Designing a minibinder against glutamine synthetase and cystathionine beta-lyase binding protein

A valine stands out on one helix of our target, a hydrophobic knob with charged neighbors. The target is glutamine synthetase and cystathionine beta-lyase binding protein, and the binder is a helical miniprotein of 63 residues. Every structure and outcome here is computed, not measured.

The target sequence is: MPTFIVLSTLTDDGAETLVKNPERIKEVNQELERDFGVRVVAQYAVLGPYDFVNVVEAEDAATVARAMLHLASRGSVKTMTLEAIPVADLIARLK

The starting binder is: SAREAVIRFLRKLKRAKKSRDPEAIERLGEEAESIFSRFDPNPDDMLSFFILLNQYERALDEQ

Predicted complex (target, then binder):
Amino acid sequence: MPTFIVLSTLTDDGAETLVKNPERIKEVNQELERDFGVRVVAQYAVLGPYDFVNVVEAEDAATVARAMLHLASRGSVKTMTLEAIPVADLIARLK
Amino acid sequence: SAREAVIRFLRKLKRAKKSRDPEAIERLGEEAESIFSRFDPNPDDMLSFFILLNQYERALDEQ
Repeated sequence: MPTFIVLSTLTDDGAETLVKNPERIKEVNQELERDFGVRVVAQYAVLGPYDFVNVVEAEDAATVARAMLHLASRGSVKTMTLEAIPVADLIARLK
Repeated sequence: SAREAVIRFLRKLKRAKKSRDPEAIERLGEEAESIFSRFDPNPDDMLSFFILLNQYERALDEQ
């Protein structure tokens, strides 16, 4: 199943909400898998221009895009999504 | 608590971003430093501190 990297930035409202209720992260992860078929395999809170880095698996990019549009509609987060290919898989394709 | 102090800071930051005072965001820097100096590191509060730092630095960059 393809891998994607989702870089997230909290909006003003999202930042306040998450400080008040950190368990919201877990609720969103469960919703992504249950309702969209986007499985969070690794998740990091980071310092810098982004607040979170998520490694996810999904059927295709359109599946991830649909899920991210849903999250964006709530006004809590903005995302940037990268399609990712493990280097070993890329090397195997060149043989 | 550290989380309550962070919430109050984030609200001040939101207001400062909407103000027409060009130094309002920069003046919050002392309050940010005060929060970090008042509260001992605690795993349960680290997410709040990451959020505070990222939001403050992002607001400075967006001026």

That valine is target Val19, and binder Val6, Ile7, Ser48 and Ile51 gather around it. The binder's first helix also pairs basic side chains with target Asp12, Asp13 and Glu16, while its third helix hydrogen bonds to the target loop from Val46 to Tyr50. Each round edits the current lead, the best design so far, and is judged against it.

Round 1. As a result of K17N, Q55D and R58V, predicted affinity falls sharply. Binder Lys17 and Arg58 give up the charges that pair with target Asp12 and Asp51, and Gln55, which bonds to the backbone of target Leu10, becomes an acid. No reliable pose emerges, plausibly because the binder now complements an acidic surface poorly.

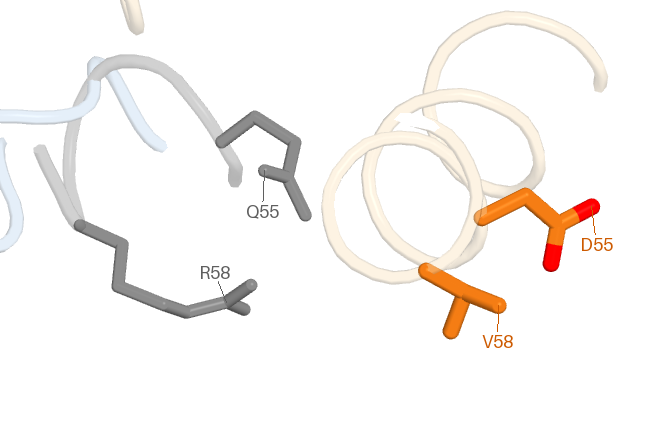
R58V and Q55D, with the old binder laid onto the new pose; in all close-ups, old side chains are gray, new ones orange and any target residues blue. The close-ups each come from a single predicted structure, whose polar contacts are dashed; the text counts only contacts that most of the models share.

Round 2. What I7R, R11K, K17Q and L47K do, basically, is greatly reduce predicted binding. Binder Ile7 rests against target Glu16, Val19 and Lys20, and binder Leu47 against target Phe52. Both become charged, which may make them costly to bury, while Gln17 cannot keep a salt bridge. The binder's placement becomes uncertain.

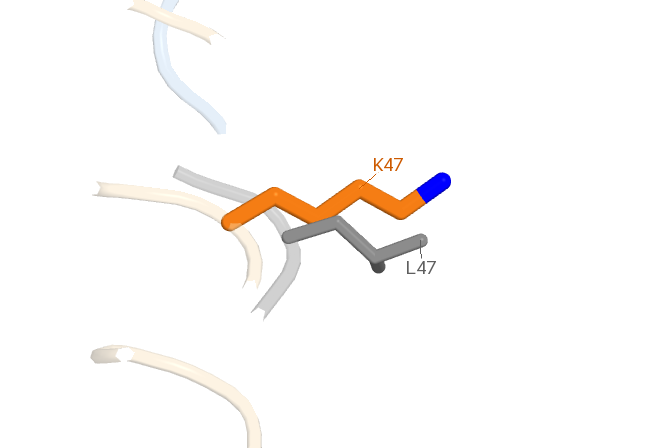
L47K, with the old binder laid onto the new pose.

Round 3. The modeled complex suggests that S34A, Q55M and E62A, versus the current lead, tighten binding. Binder Met55 gives up the hydrogen bond to target Leu10, keeps contact with target Ala15 and adds packing against Asp12. Binder Phe50 also gains contact with target Val46. Nonpolar packing may be worth more than the lost bond, though the two alanines, which make no lasting target contact, could help by favoring helix. All three edits carry forward.

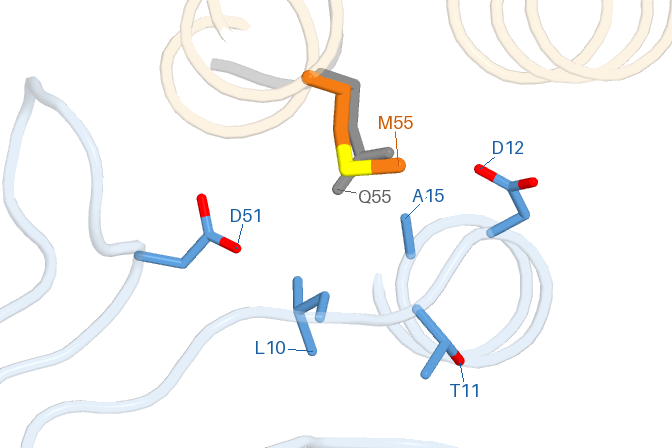
Q55M with target Leu10, Thr11, Asp12, Ala15 and Asp51.

Round 4. Here's my read on R3V, L10R, R11Y and K14N: probably a large loss in predicted affinity. The edits remove binder Arg3, which bonds to the target backbone at Val19 and Lys20, along with the charges facing target Glu16 and Asp13. They also put arginine where binder Leu10 covers target Ala15. The model cannot settle on a pose, and any of these could be responsible.

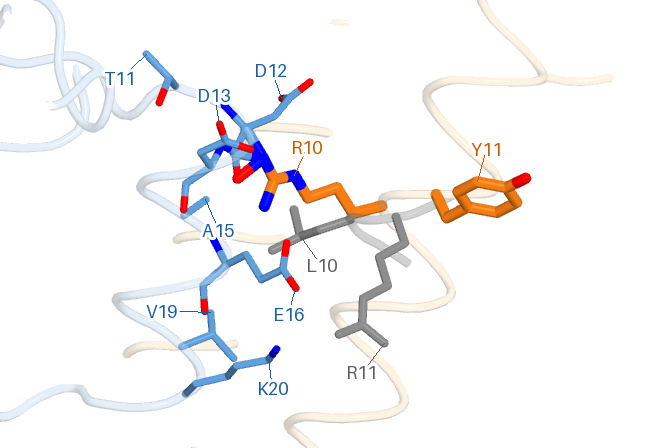
L10R and R11Y with target Asp12, Asp13, Ala15, Glu16 and Val19.

Round 5. As a result of K14H, F50Y and R58P, computed affinity drops steeply. Binder Lys14 and Arg58 supply salt bridges that a mostly neutral histidine and a proline are unlikely to replace, and proline also strains helices. Tyr50 brings a hydroxyl to where the binder meets nonpolar target Ala45, Val46 and Leu47. There is no dependable new pose to check these ideas against.

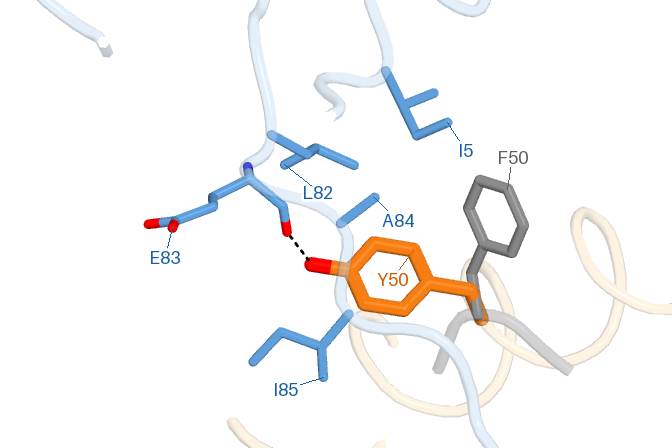
F50Y with target Ile5 and Leu82 to Ile85, the old binder laid onto the new pose.

Round 6. What L10Y, R11G, K14R and L53F do is cut predicted binding severely. Gly11 removes the binder's salt bridge to target Glu16 and may loosen the helix, while binder Tyr10 may crowd target Ala15. Binder Arg14 keeps its charge, and Phe53 replaces a leucine that only grazes target Leu47. The new contacts are too uncertain to read.

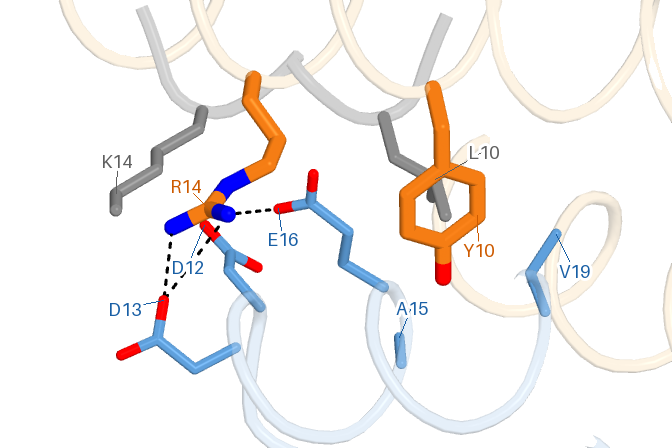
L10Y and K14R with target Asp12, Asp13, Ala15, Glu16 and Val19.

Round 7. The model suggests that R11Y, F50L and I51W loosen binding greatly. In the current lead, binder Ile51 nestles among target Leu10, Ala15, Leu18 and Val19, where tryptophan is probably too large. But the binder also loses the Arg11 salt bridge and the Phe50 ring, so its failure to dock convincingly cannot be pinned on one edit.

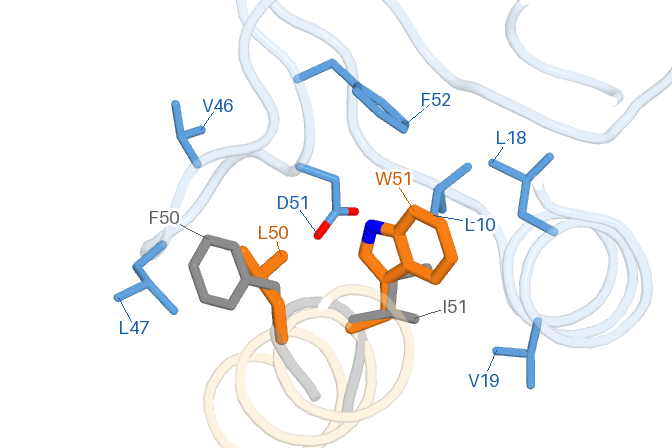
I51W and F50L with target Leu10, Leu18, Val19, Leu47 and Phe52.

Round 8. My read on I7Y, L47F and L53Y: probably a loss in predicted affinity. Binder Phe47 keeps target Phe52 and reaches Leu18, Pro22, Ile25 and Ala45, and binder Tyr53 settles against target Leu47. On the binder's first helix, however, Tyr7 and Arg3 lose touch with target Val19, and Arg11 stops packing against target Glu16. The gains on one helix apparently fail to repay the losses on the other.

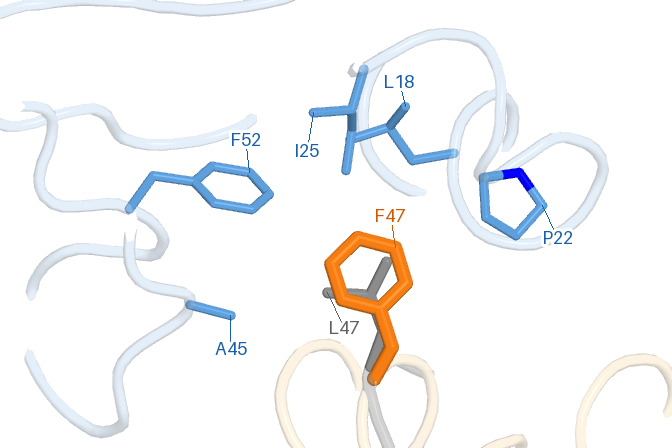
L47F with target Leu18, Pro22, Ile25, Ala45 and Phe52.

Round 9. As a result of V6A, R11Y and F50D, predicted affinity decreases greatly. Binder Ala6 hardly reaches target Val19, and Tyr11 trades the salt bridge with target Glu16 for a hydrogen bond. Binder Asp50 keeps target Leu47 but loses Ala45 and Val46, a nonpolar patch that probably suits a charge badly. Binder Arg3 and Ile7 also lose contacts, with target Lys20 and Glu16 respectively.

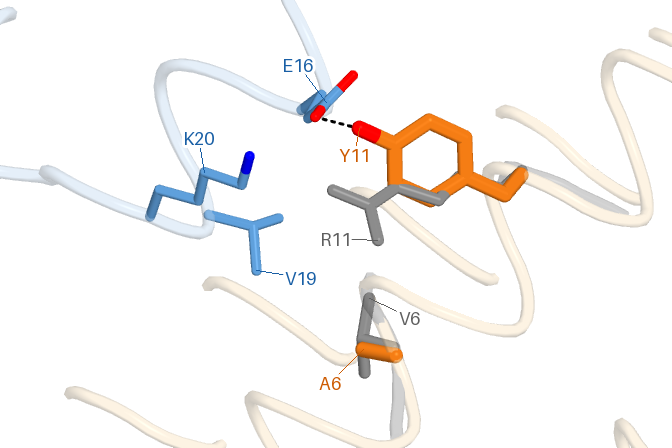
R11Y and V6A with target Glu16, Val19 and Lys20.

Round 10. What R3K, I7V, F50M and L53T do, basically, is boost predicted binding. Binder Val7 and Met50 keep their predecessors' partners, and Thr53 now sits against target Leu47. Binder Lys3 still touches target Val19, though without the backbone hydrogen bonds. Smaller or more flexible side chains may seat the helices better, but the contacts do not fully explain the gain. These four edits join the current lead.

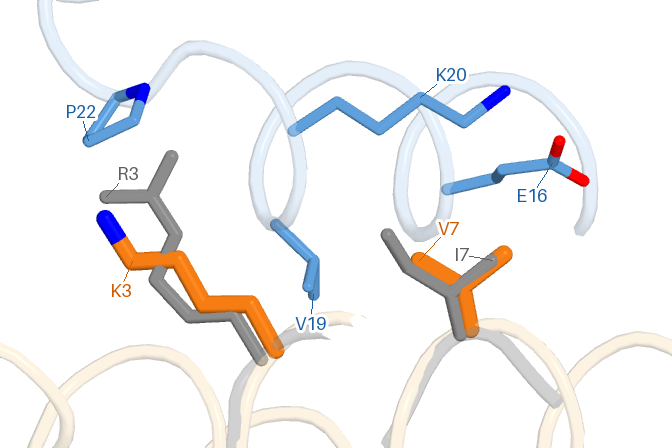
I7V and R3K with target Glu16, Val19, Lys20 and Pro22.

Round 11. The modeled complex suggests that K3R, F49L and M55Q, versus the current lead, loosen binding. Binder Gln55 regains its bond to the backbone of target Leu10 but loses Asp12. Binder Arg3 adds target Pro22, Arg58 adds a bond to the backbone of target Gly48, and binder position 49 still has no stable contact. This fits a preference for Met55 without proving it, and shows that extra hydrogen bonds need not improve a design.

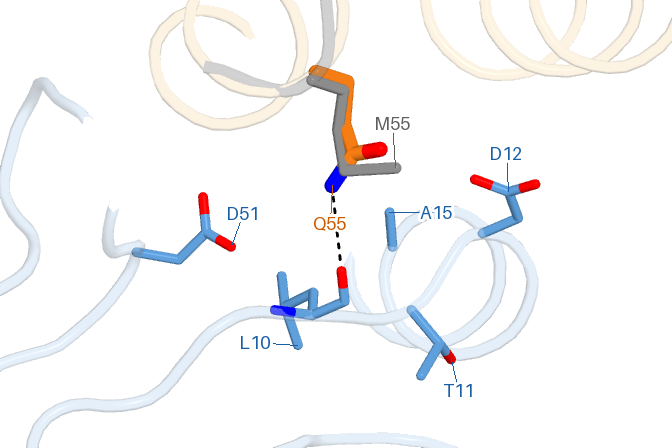
M55Q with target Leu10, Thr11, Asp12, Ala15 and Asp51.

Round 12. Here's my read on L10F, S48D and R58M: probably a large loss in computed affinity. Binder Arg58 lies against target Thr9 and Pro49, bonds to the Pro49 backbone and pairs with Asp51, and methionine can imitate only the packing. The binder also brings a charge beside target Val19 and a ring beside Ala15. No trustworthy pose results.

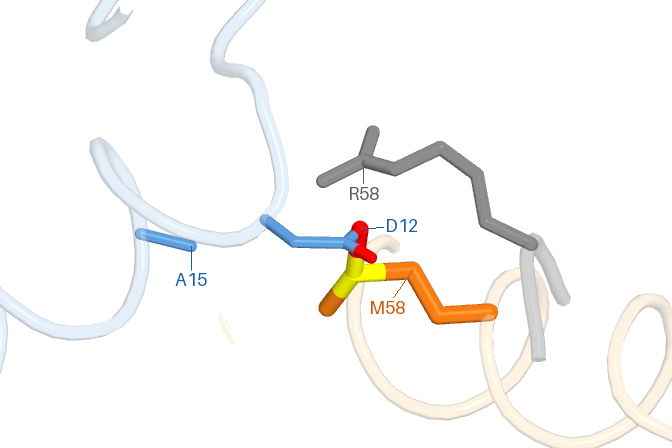
R58M with target Asp12 and Ala15, the old binder laid onto the new pose.

Round 13. As a result of K3M, L10P, K14I and K17I, expected affinity plunges. Proline probably distorts the binder's first helix where it covers target Ala15, and the isoleucines cannot form salt bridges with target Asp13 and Asp12. The model no longer places the binder with any certainty.

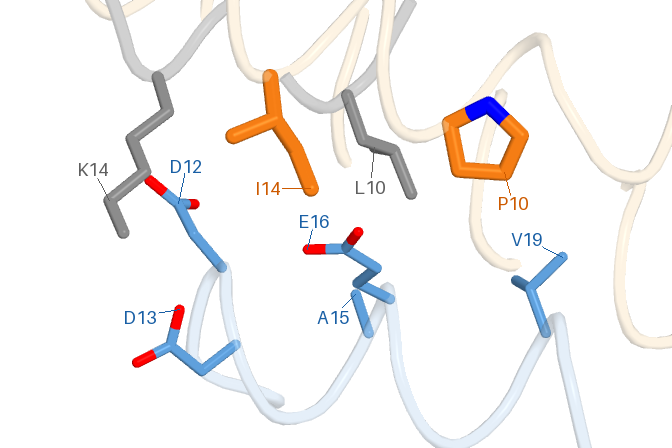
K14I and L10P with target Asp12, Asp13, Ala15, Glu16 and Val19.

Round 14. What R11K, S48N and R58K do is reduce predicted binding. Binder Lys11 and Asn48 keep the old contacts, and Lys3 gains some with target Lys20. Binder Lys58 still pairs with target Asp51, but hydrogen bonds to target Thr9 instead of the Pro49 backbone. Arginine's broad, branched tip may matter beyond its charge, although no edit is isolated here.

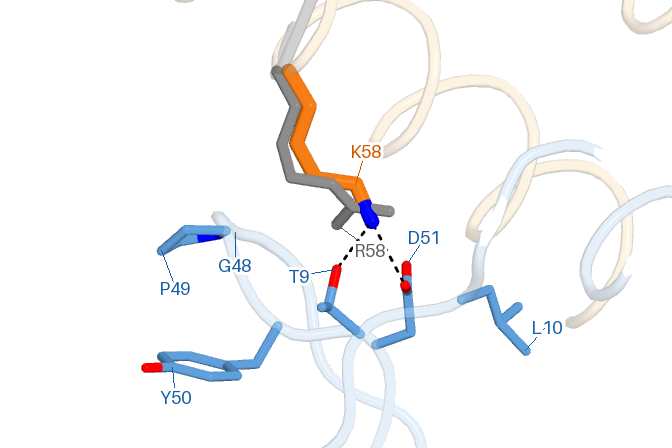
R58K with target Thr9, Pro49, Tyr50 and Asp51.

Round 15. The model suggests that V6L, V7F, M50I and N54F loosen binding drastically. Binder Asn54 hydrogen bonds to target Asp51 and to the backbone of Val46, Gly48 and Tyr50, which a phenylalanine side chain cannot do. Binder Leu6 and Phe7 may also crowd target Val19, and Ile50 is less flexible than methionine. The complex has no well-defined arrangement.

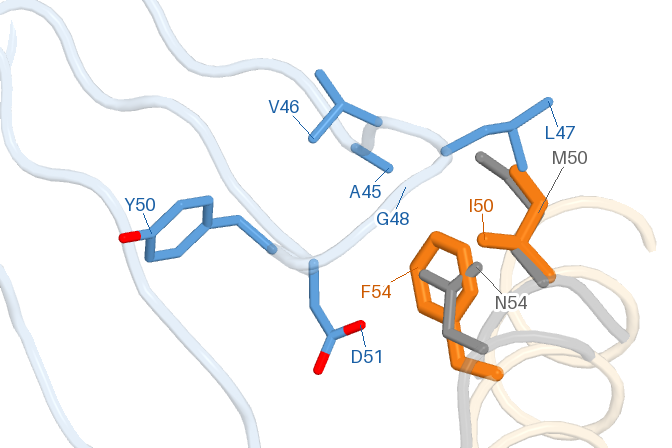
N54F and M50I with target Ala45 to Gly48, Tyr50 and Asp51.

Round 16. My read on K3V, L10R, R11N and M50L: probably a large loss in predicted affinity. Binder Arg10 brings charge to the nonpolar contact with target Ala15, and Asn11 forfeits the salt bridge to target Glu16. These look like the likelier causes, but with the pose in doubt, the other two edits cannot be cleared.

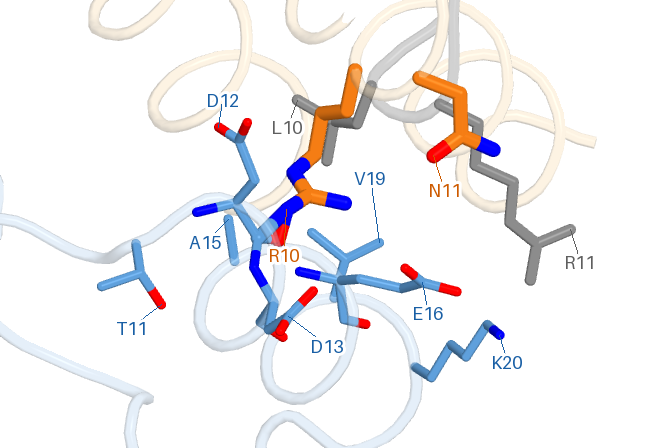
L10R and R11N with target Asp12, Asp13, Ala15, Glu16 and Val19.

The best design overall comes from round 10 and is predicted to bind far better than the start, with a confidently modeled interface. It carries R3K, I7V, S34A, F50M, L53T, Q55M and E62A.

Its sequence is: SAKEAVVRFLRKLKRAKKSRDPEAIERLGEEAEAIFSRFDPNPDDMLSFMILTNMYERALDAQ

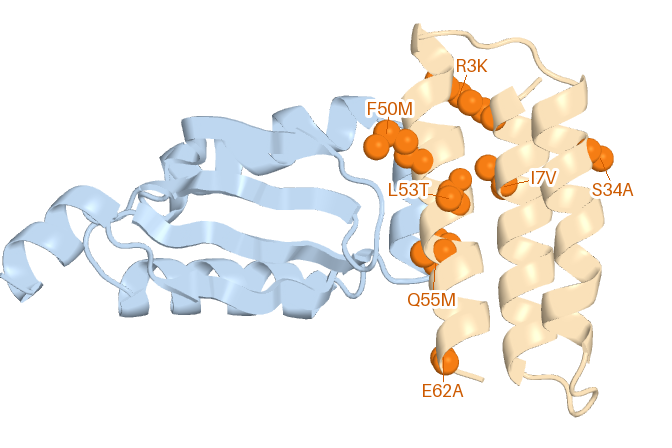
The whole final complex, with the target pale blue, the binder pale orange and side chains that differ from the start as orange spheres.

So what does this target want? The predictions favor a nonpolar center of modest side chains. Binder Val6, Val7, Leu10, Ile51 and Met55 cover the target helix around Ala15 and Val19, with Lys3 and a small, neutral Ser48 alongside. Binder Leu47 meets target Phe52, while binder Met50 and Thr53 cover the target stretch from Ala45 to Leu47.

Around that center, the predictions favor specific polar partners: binder Arg11, Lys14 and Lys17 for target Glu16, Asp13 and Asp12, and binder Asn54 and Arg58 for the target's loop backbone and Asp51. They disfavor new charges or bulky rings in the center, the loss of those polar partners, and proline or glycine within the contacting helices. Because the edits always come in groups, each preference at a single position remains an inference.